Researcher: What surface does this binder cover on its target, a thioesterase from Rhodospirillales?

Modeller: It spans a loop near the N-terminus, neighbouring strands and parts of two helices, where hydrophobic patches sit among acidic side chains. All structures and binding effects here are computed, and none has been tested experimentally.

Researcher: The target sequence is MTEMRLPAGLELLRPLISGSGRVEPAWIDHHNHMNVGYYGVAIDACLHGFTDVVDMGKAYRDTTNCGFFVLESHQTFKSEMRLGDEFVITCQLLDYSPKLMHIMAAMYRLGDDALAATAEYLWGHVDRERRRVVPFPADRLQALAGLHESHQAFAPVISAGLSIGIKR

The starting binder, a two-helix miniprotein, is DEEEAEFLREQNEIYMRFARELKAIARKVGDPDERAALRDEAFERMKKRARDSFRRWLPSRRR

Backbone model:
């Protein structure tokens, strides 16, 4: 792990925290761990801190009727979560285009800072009435450019673009 | 770039403060509803700080 471009001694949950939460009873299976499907639910629910930084949260949706549609996702599961465990979700903008965002999210268990899961997303910017992927407004695209520039200082928590497979 | 390095330090401080607040709430507050309310309040403060910090830095990069 490279701690690139930051002063020595900083302890980093990289590069921004987009949300936090607690494992709920409804998420627990009969083996007393968090059901794999609920990691995605929890992470999705915790992306507001990311969209709010670039002013594409609730107010943006309400005024423009535009939002985000998940086009692809890839998840990894690193450590089990149990009832009552608290977590933070980090988010990194890996890349963007006039219509798309490529994002790496990670769930960290709060008690021991363990990486519990990752979720890599491709998001499309969607006009919700037309149900079509549309370009970002120019001012939002400028904000994404700045966010991307600053996020490039960090190695992603795992390599992006990995395919599922048995490594031989 | 010293300006970007200062911005990244500020962002890290904002997020690390939030993480420490969450850990303190987890240690000190037993009631789940009170913990959730305190987490929500801390998160809103963190979001505002992070956004304000980003917006101050973003205009300086346009030059």
């Amino acid at each position: 792990m490279t701690e690139m471009r930051l002063p020595a001694g900083l302890e980093l949950l990289r590069p921004l925290i987009s949300g936090s939460g607690r494992v709920e009873p409804a998420w627990i299976d009969h083996h007393n761990h968090m059901n794999v499907g609920y990691y995605g639910v929890a992470i999705d629910a915790c992306l507001h801190g990311f969209t709010d930084v670039v002013d594409m949260g609730k107010a943006y949706r309400d005024t423009t009727n535009c939002g985000f549609f998940v086009l692809e996702s890839h998840q990894t599961f690193k450590s089990e979560m149990r009832l009552g465990d608290e977590f933070v979700i980090t988010c990194q903008l890996l890349d963007y285009s006039p219509k798309l965002m490529h994002i790496m999210a990670a769930m960290y268990r709060l008690g021991d800072d363990a990486l519990a899961a990752t979720a890599e997303y491709l998001w499309g910017h969607v006009d919700r009435e037309r149900r079509r992927v549309v370009p970002f407004p120019a001012d939002r695209l400028q904000a994404l450019a700045g966010l991307h520039e600053s996020h490039q200082a960090f190695a992603p928590v795992i390599s992006a673009g990995l395919s599922i497979g048995i490594k031989r | 770039d010293e300006e970007e390095a200062e911005f990244l330090r500020e962002q890290n401080e904002i997020y690390m403060r939030f993480a420490r607040e969450l850990k303190a709430i987890a240690r000190k507050v037993g009631d789940p509803d009170e913990r959730a309310a305190l987490r929500d309040e801390a998160f809103e403060r963190m979001k505002k700080r992070a956004r304000d910090s980003f917006r101050r830095w973003l205009p300086s990069r346009r030059r």

Each mutant alters the template, our best binder so far, and is compared with it. Take M16R and W57Y. Binder Met16 grazes target Leu12 and Leu13, while binder Trp57 rests on target Gly146 and Ser150. Would you expect these to help engagement?

Modeller: No, they should hinder it greatly, so the template stays. No reliable bound arrangement emerges. The smaller ring may cover the target helix less well, but the added charge could also be responsible.

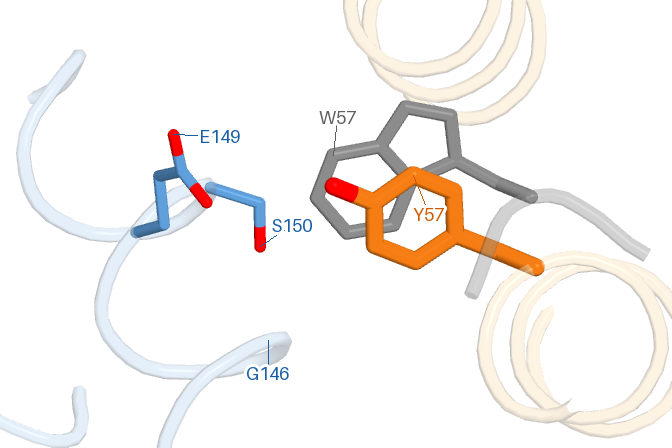
W57Y beside target Gly146, Glu149 and Ser150, with the old side chain gray, the new one orange and target residues blue. Here and below, any dashes link polar atoms that lie close in one sampled model; some don't hold up in repeat predictions, and the text doesn't count them.

Researcher: Binder Leu8 lies against target Ser150 and Phe154. Binder Arg51 touches target Val53 and forms a salt bridge with Asp55. Do L8N and R51K make the binder stickier?

Modeller: Yes, stickier by prediction, and both enter the template. Asn8 hydrogen-bonds to target Ser150 while still touching Phe154, and Lys51 keeps the bridge. An amide plausibly suits that partly polar spot, though neither mutation is isolated.

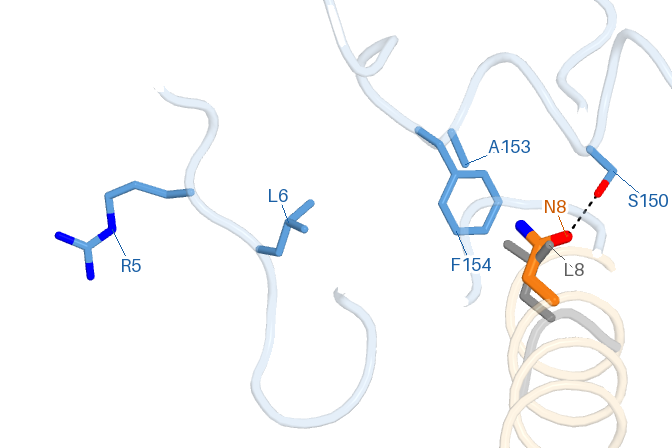
L8N with target Ser150, Ala153 and Phe154.

Researcher: Binder Met46 contacts target Ile17, and binder Arg62 contacts target Gln142. What are M46Y and R62T likely to do to binding?

Modeller: Likely diminish it sharply. Both contacts persist, and Tyr46 adds a hydrogen bond to the target's Ile17 backbone. Binder Asn8 and Lys23 lose packing elsewhere, perhaps because the bulky ring shifts the fit.

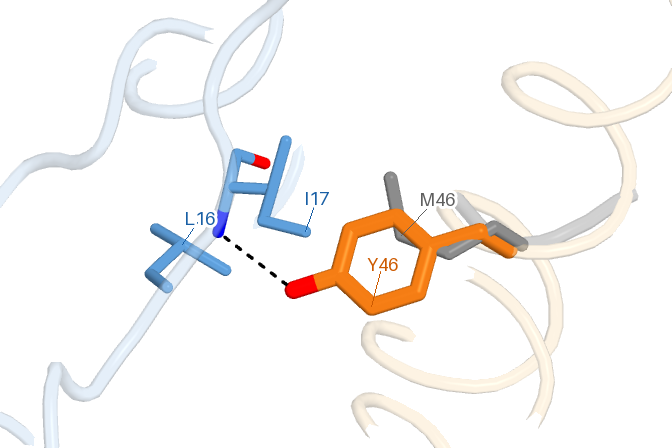
M46Y with target Leu16 and Ile17.

Researcher: Binder Phe18 sits on target Ile17, and binder Arg35 pairs with target Glu86. Could you tell me whether F18M with R35K tends to improve or spoil binding?

Modeller: It tends to spoil predicted binding badly, leaving no dependable complex. Lysine keeps the charge, so I suspect the lost ring, without proof.

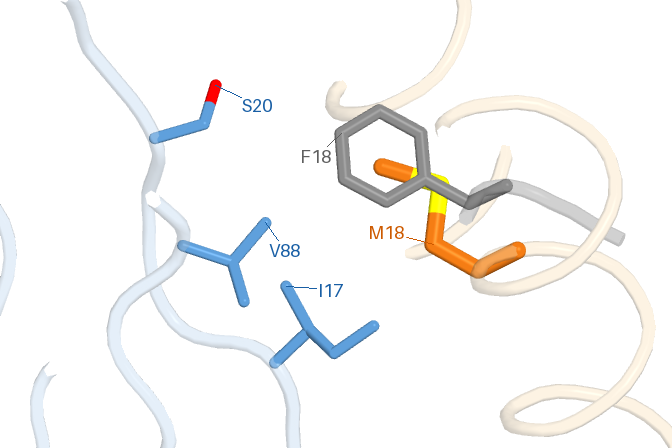
F18M with target Ile17, Ser20 and Val88.

Researcher: Binder Glu4 touches the like-charged target Glu149. Binder Phe54 nestles against target Val53, Ala143 and Leu147. Should I expect E4W and F54W to leave binding intact, or change it?

Modeller: Expect a large change for the worse. Both tryptophans find extra contacts, but binder Trp57 loses target Ser150, and binder Arg61 loses its bridge to Glu149. The added bulk may displace these neighbours.

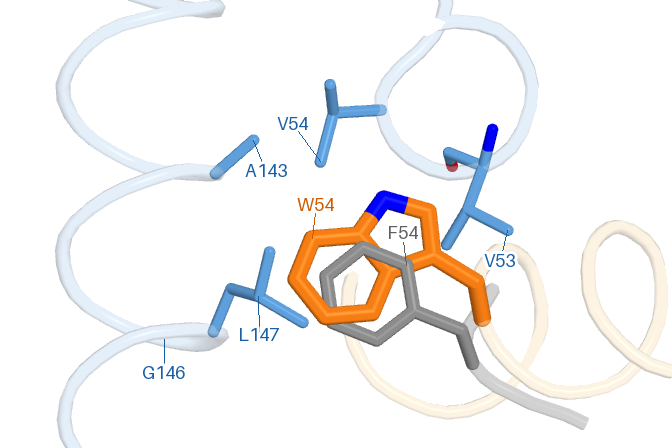
F54W with target Val53, Val54, Ala143, Gly146 and Leu147.

Researcher: Would you expect L22H and F54L to help engagement? Binder Leu22 leans on target Leu110, and binder Phe54 occupies that hydrophobic patch.

Modeller: No, they should hinder it severely, and no convincing pose appears. Histidine may be too polar for its partner, and leucine may underfill the patch.

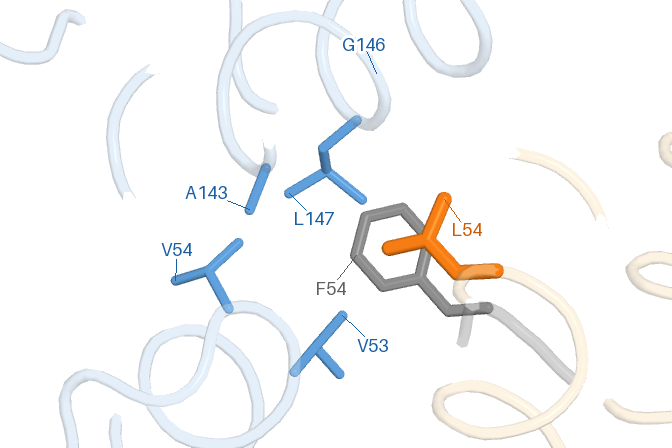
F54L with target Val53, Ala143 and Leu147.

Researcher: Binder Asn12 only brushes target Leu10 and Leu13, and binder Asp33 has no lasting partner. Do N12S and D33F make it stickier?

Modeller: No, about equally sticky in the model, so neither is kept. Ser12 grazes target Arg14 and Phe154, and Phe33 finds no stable contact. Both positions seem peripheral.

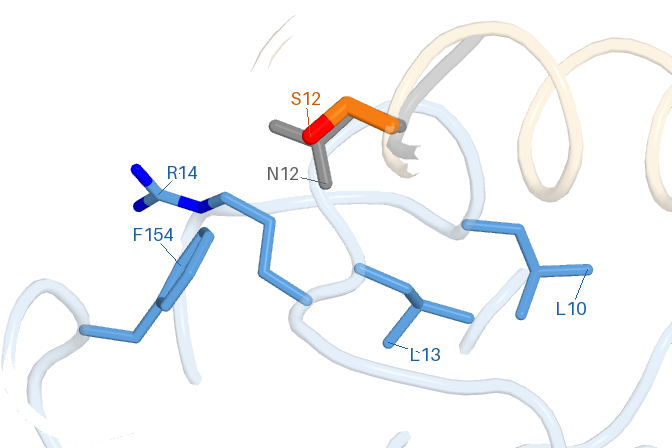
N12S with target Leu10, Leu13, Arg14 and Phe154.

Researcher: Binder Phe43 covers target Ser18 and Gly19. What is F43T likely to do alongside F54L, at the Val53 patch of the target?

Modeller: Likely diminish binding greatly, with no credible complex. Losing two rings probably removes too much packing surface. F54L again has company, so its own cost is unknown.

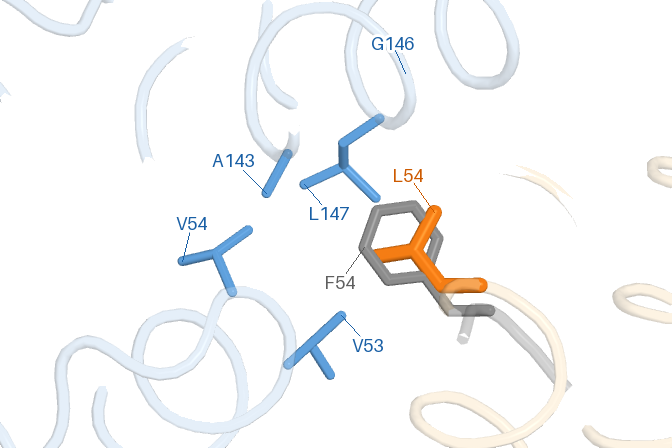
F54L with target Val53, Gly146 and Leu147.

Researcher: Binder Phe18 contacts target Ile17, and binder Arg39 bridges to target Glu86. Do F18V and R39T tend to improve or spoil binding?

Modeller: They are predicted to spoil it badly, and the binder's placement becomes uncertain. Valine may offer too little surface, and threonine cannot form a salt bridge.

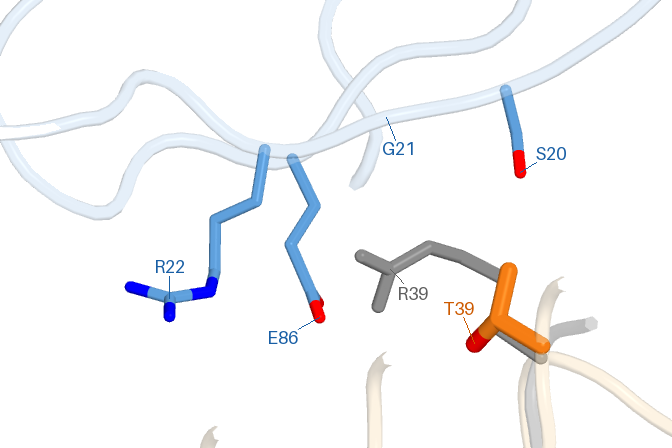
R39T with target Ser20, Gly21, Arg22 and Glu86.

Researcher: Binder Arg35 and Arg55 bridge to target Glu86 and Asp55, respectively. Should R35E and R55H leave binding intact?

Modeller: They should change it for the worse. Glu35 pairs with target Arg22 but sits near the negative Glu86, while His55 makes only a hydrogen bond to Asp55. These acids probably prefer positive partners.

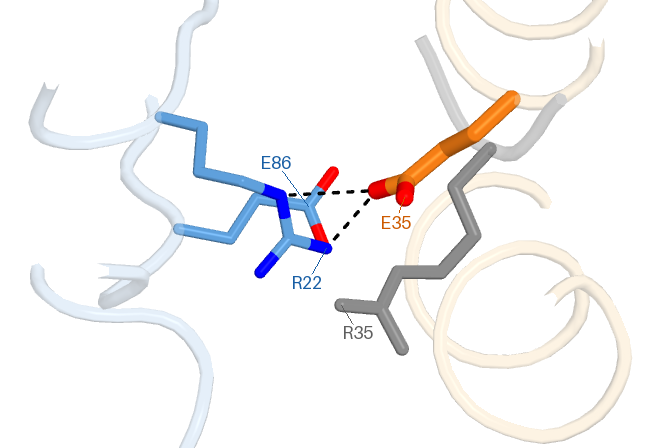
R35E with target Arg22 and Glu86.

Researcher: Binder Glu4 adjoins target Glu149, and binder Tyr15 spreads over target Leu13, Pro15, Leu16 and Ile17. Would you expect E4K and Y15E to help?

Modeller: No, they should hinder engagement greatly, and no trustworthy pose remains. A carboxylate on that hydrophobic loop would be costly to strip of water, making Y15E my suspect.

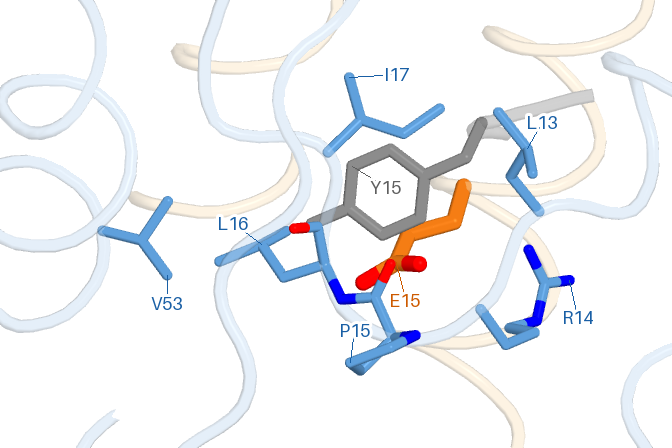
Y15E with target Leu13, Pro15, Leu16 and Ile17.

Researcher: Binder Leu22 touches target Leu110, and binder Lys51 pairs with target Asp55. Do L22N and K51H make it stickier?

Modeller: No, far less sticky by prediction, with no well-defined complex. Asparagine is a poor hydrophobic partner and histidine is mostly uncharged, so either could contribute.

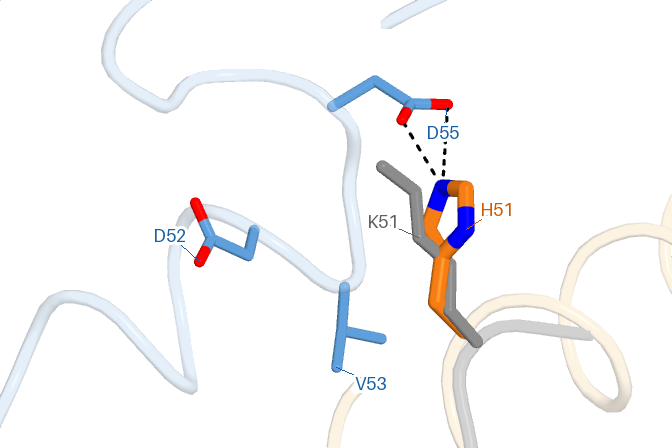
K51H with target Asp52, Val53 and Asp55.

Researcher: Binder Tyr15 covers the target loop from Leu13 to Ile17, while binder Ala19 scarcely reaches target Leu13 and Leu110. What are Y15H and A19I likely to do?

Modeller: Likely enhance binding, and both join the template. His15 retains target Leu16 and Ile17, while Ile19 reaches Leu10, Ile17 and Val88. Binder Phe43 also gains Ile17. Isoleucine may fill a hydrophobic gap as the smaller ring makes room, but the credit belongs to the pair.

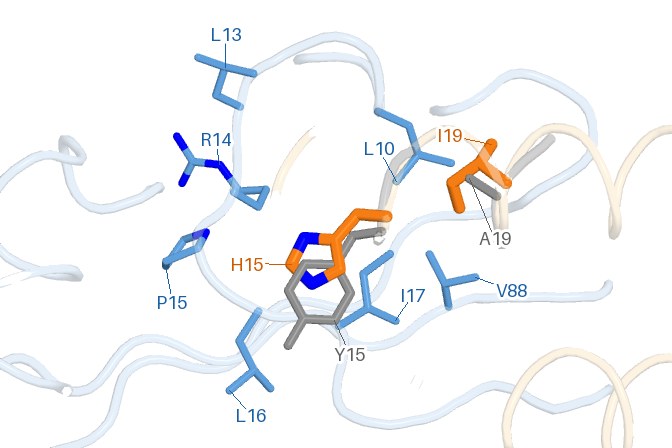
Y15H and A19I with target Leu10, Leu16, Ile17 and Val88.

Researcher: Binder Asp1 lies near target Glu149. Binder Lys23 touches target Leu110 and bridges to Asp113. Do D1N and K23Y tend to improve or spoil binding?

Modeller: They tend to spoil it in the model. Asn1 has no steady partner. Tyr23 keeps Leu110 and hydrogen-bonds to target Asp113 and the Gly111 backbone, which may not repay the lost charge pair.

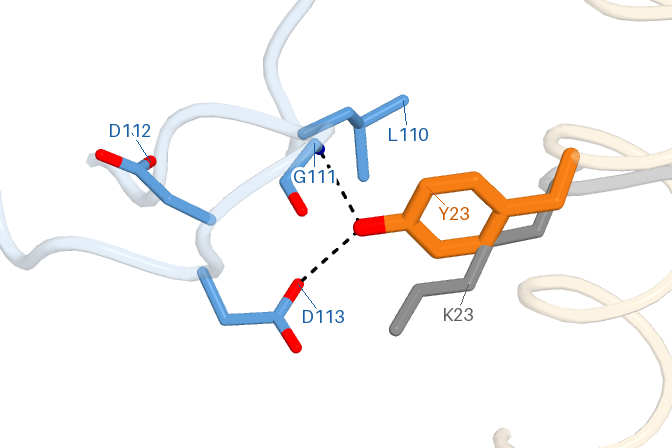
K23Y with target Leu110, Gly111 and Asp113.

Researcher: The backbone of binder Pro32 now hydrogen-bonds to target Arg22. Binder Lys51 contacts target Asp52 and Val53 and bridges to Asp55. Should P32K and K51F leave binding intact?

Modeller: They should make it much worse. Lys32 brings a positive charge near Arg22, and Phe51 keeps the packing but loses the bridge and a hydrogen bond to the Asp52 backbone. Both electrostatic changes plausibly hurt.

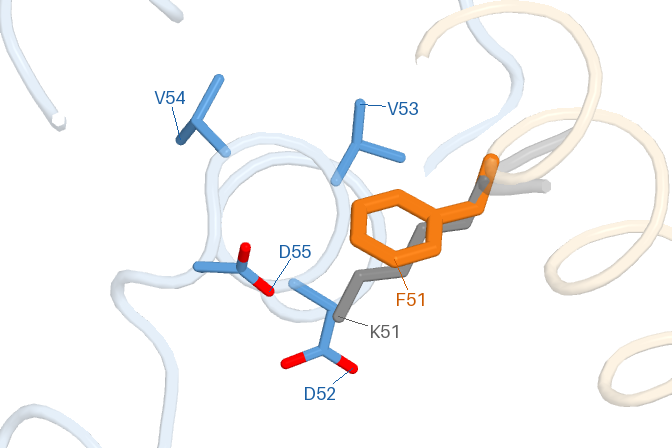
K51F with target Asp52, Val53 and Asp55.

Researcher: Binder Glu4 still faces target Glu149, and binder Trp57 rests on target Gly146 and Ser150. Would you expect E4K with W57Q to help?

Modeller: No, it should hinder engagement. Lys4 gains a bridge to Glu149, but binder Arg61 loses its own, and Gln57 makes no lasting contact. Losing the broad ring probably outweighs relieving the repulsion.

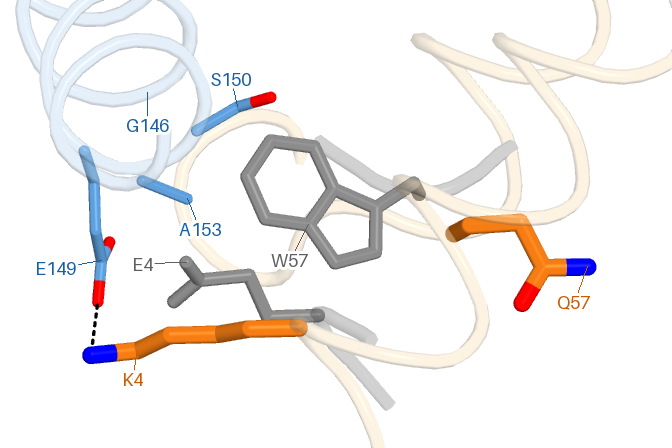
E4K and W57Q with target Gly146, Glu149 and Ser150.

Researcher: Binder Arg39 lies over target Ser20 and Gly21, near Arg22, and bridges to Glu86. Binder Arg61 pairs with target Glu149. Do R39S and R61K make it stickier?

Modeller: No, the prediction is about equally sticky, so the template stands. Lys61 keeps its bridge, while Ser39 loses contact. Shedding repulsion from Arg22 may offset that loss. This also hints that F18V was the costlier partner of R39T.

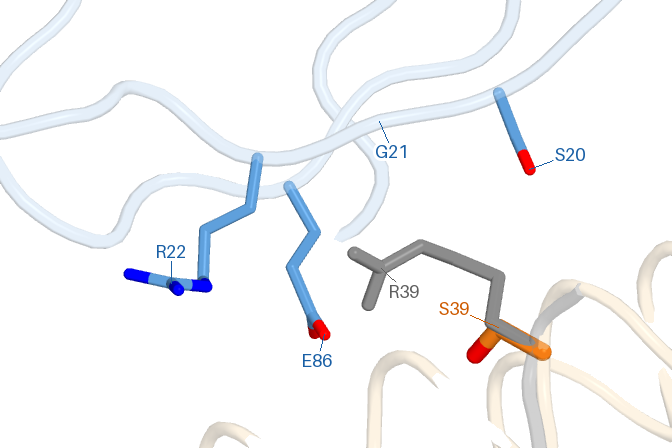
R39S with target Ser20, Gly21, Arg22 and Glu86.

Researcher: Which design is best overall?

Modeller: The one carrying L8N, Y15H, A19I and R51K, with a confidently modelled interface and far better predicted binding than the start: DEEEAEFNREQNEIHMRFIRELKAIARKVGDPDERAALRDEAFERMKKRAKDSFRRWLPSRRR

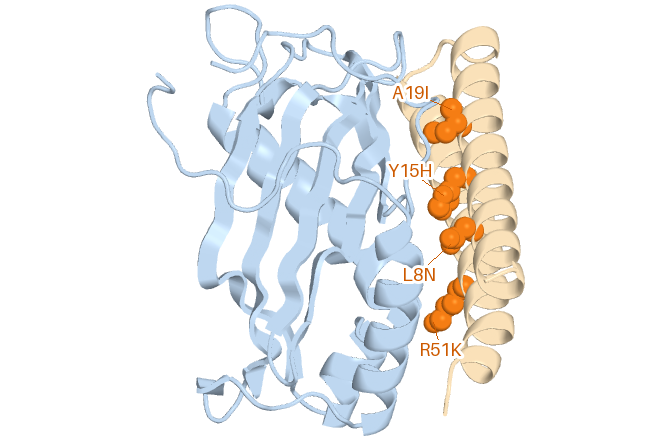
The final complex, with the target pale blue, the binder pale orange and side chains that differ from the start as orange spheres.

Researcher: What does this target want from a binder?

Modeller: With the caveat that mutations come in pairs, the predictions favor close packing around target Ile17 by binder His15, Phe18, Ile19, Phe43 and Met46, plus Leu22 against target Leu110. On the target's helices, they favor binder Phe54 in the Val53 patch, Trp57 over Gly146 and Asn8 hydrogen-bonding to Ser150. Positive side chains at binder positions 23, 35, 51, 55 and 61 suit target Asp113, Glu86, Asp55 and Glu149, while binder positions 12, 33 and 39 seem tolerant.

They disfavor resizing binder Phe54, shrinking the rings at 18, 43 or 57, and placing an acid at 15 or polar groups at 22. Trading salt bridges for hydrogen bonds, or simply adding bulk, also tends to weaken predicted binding.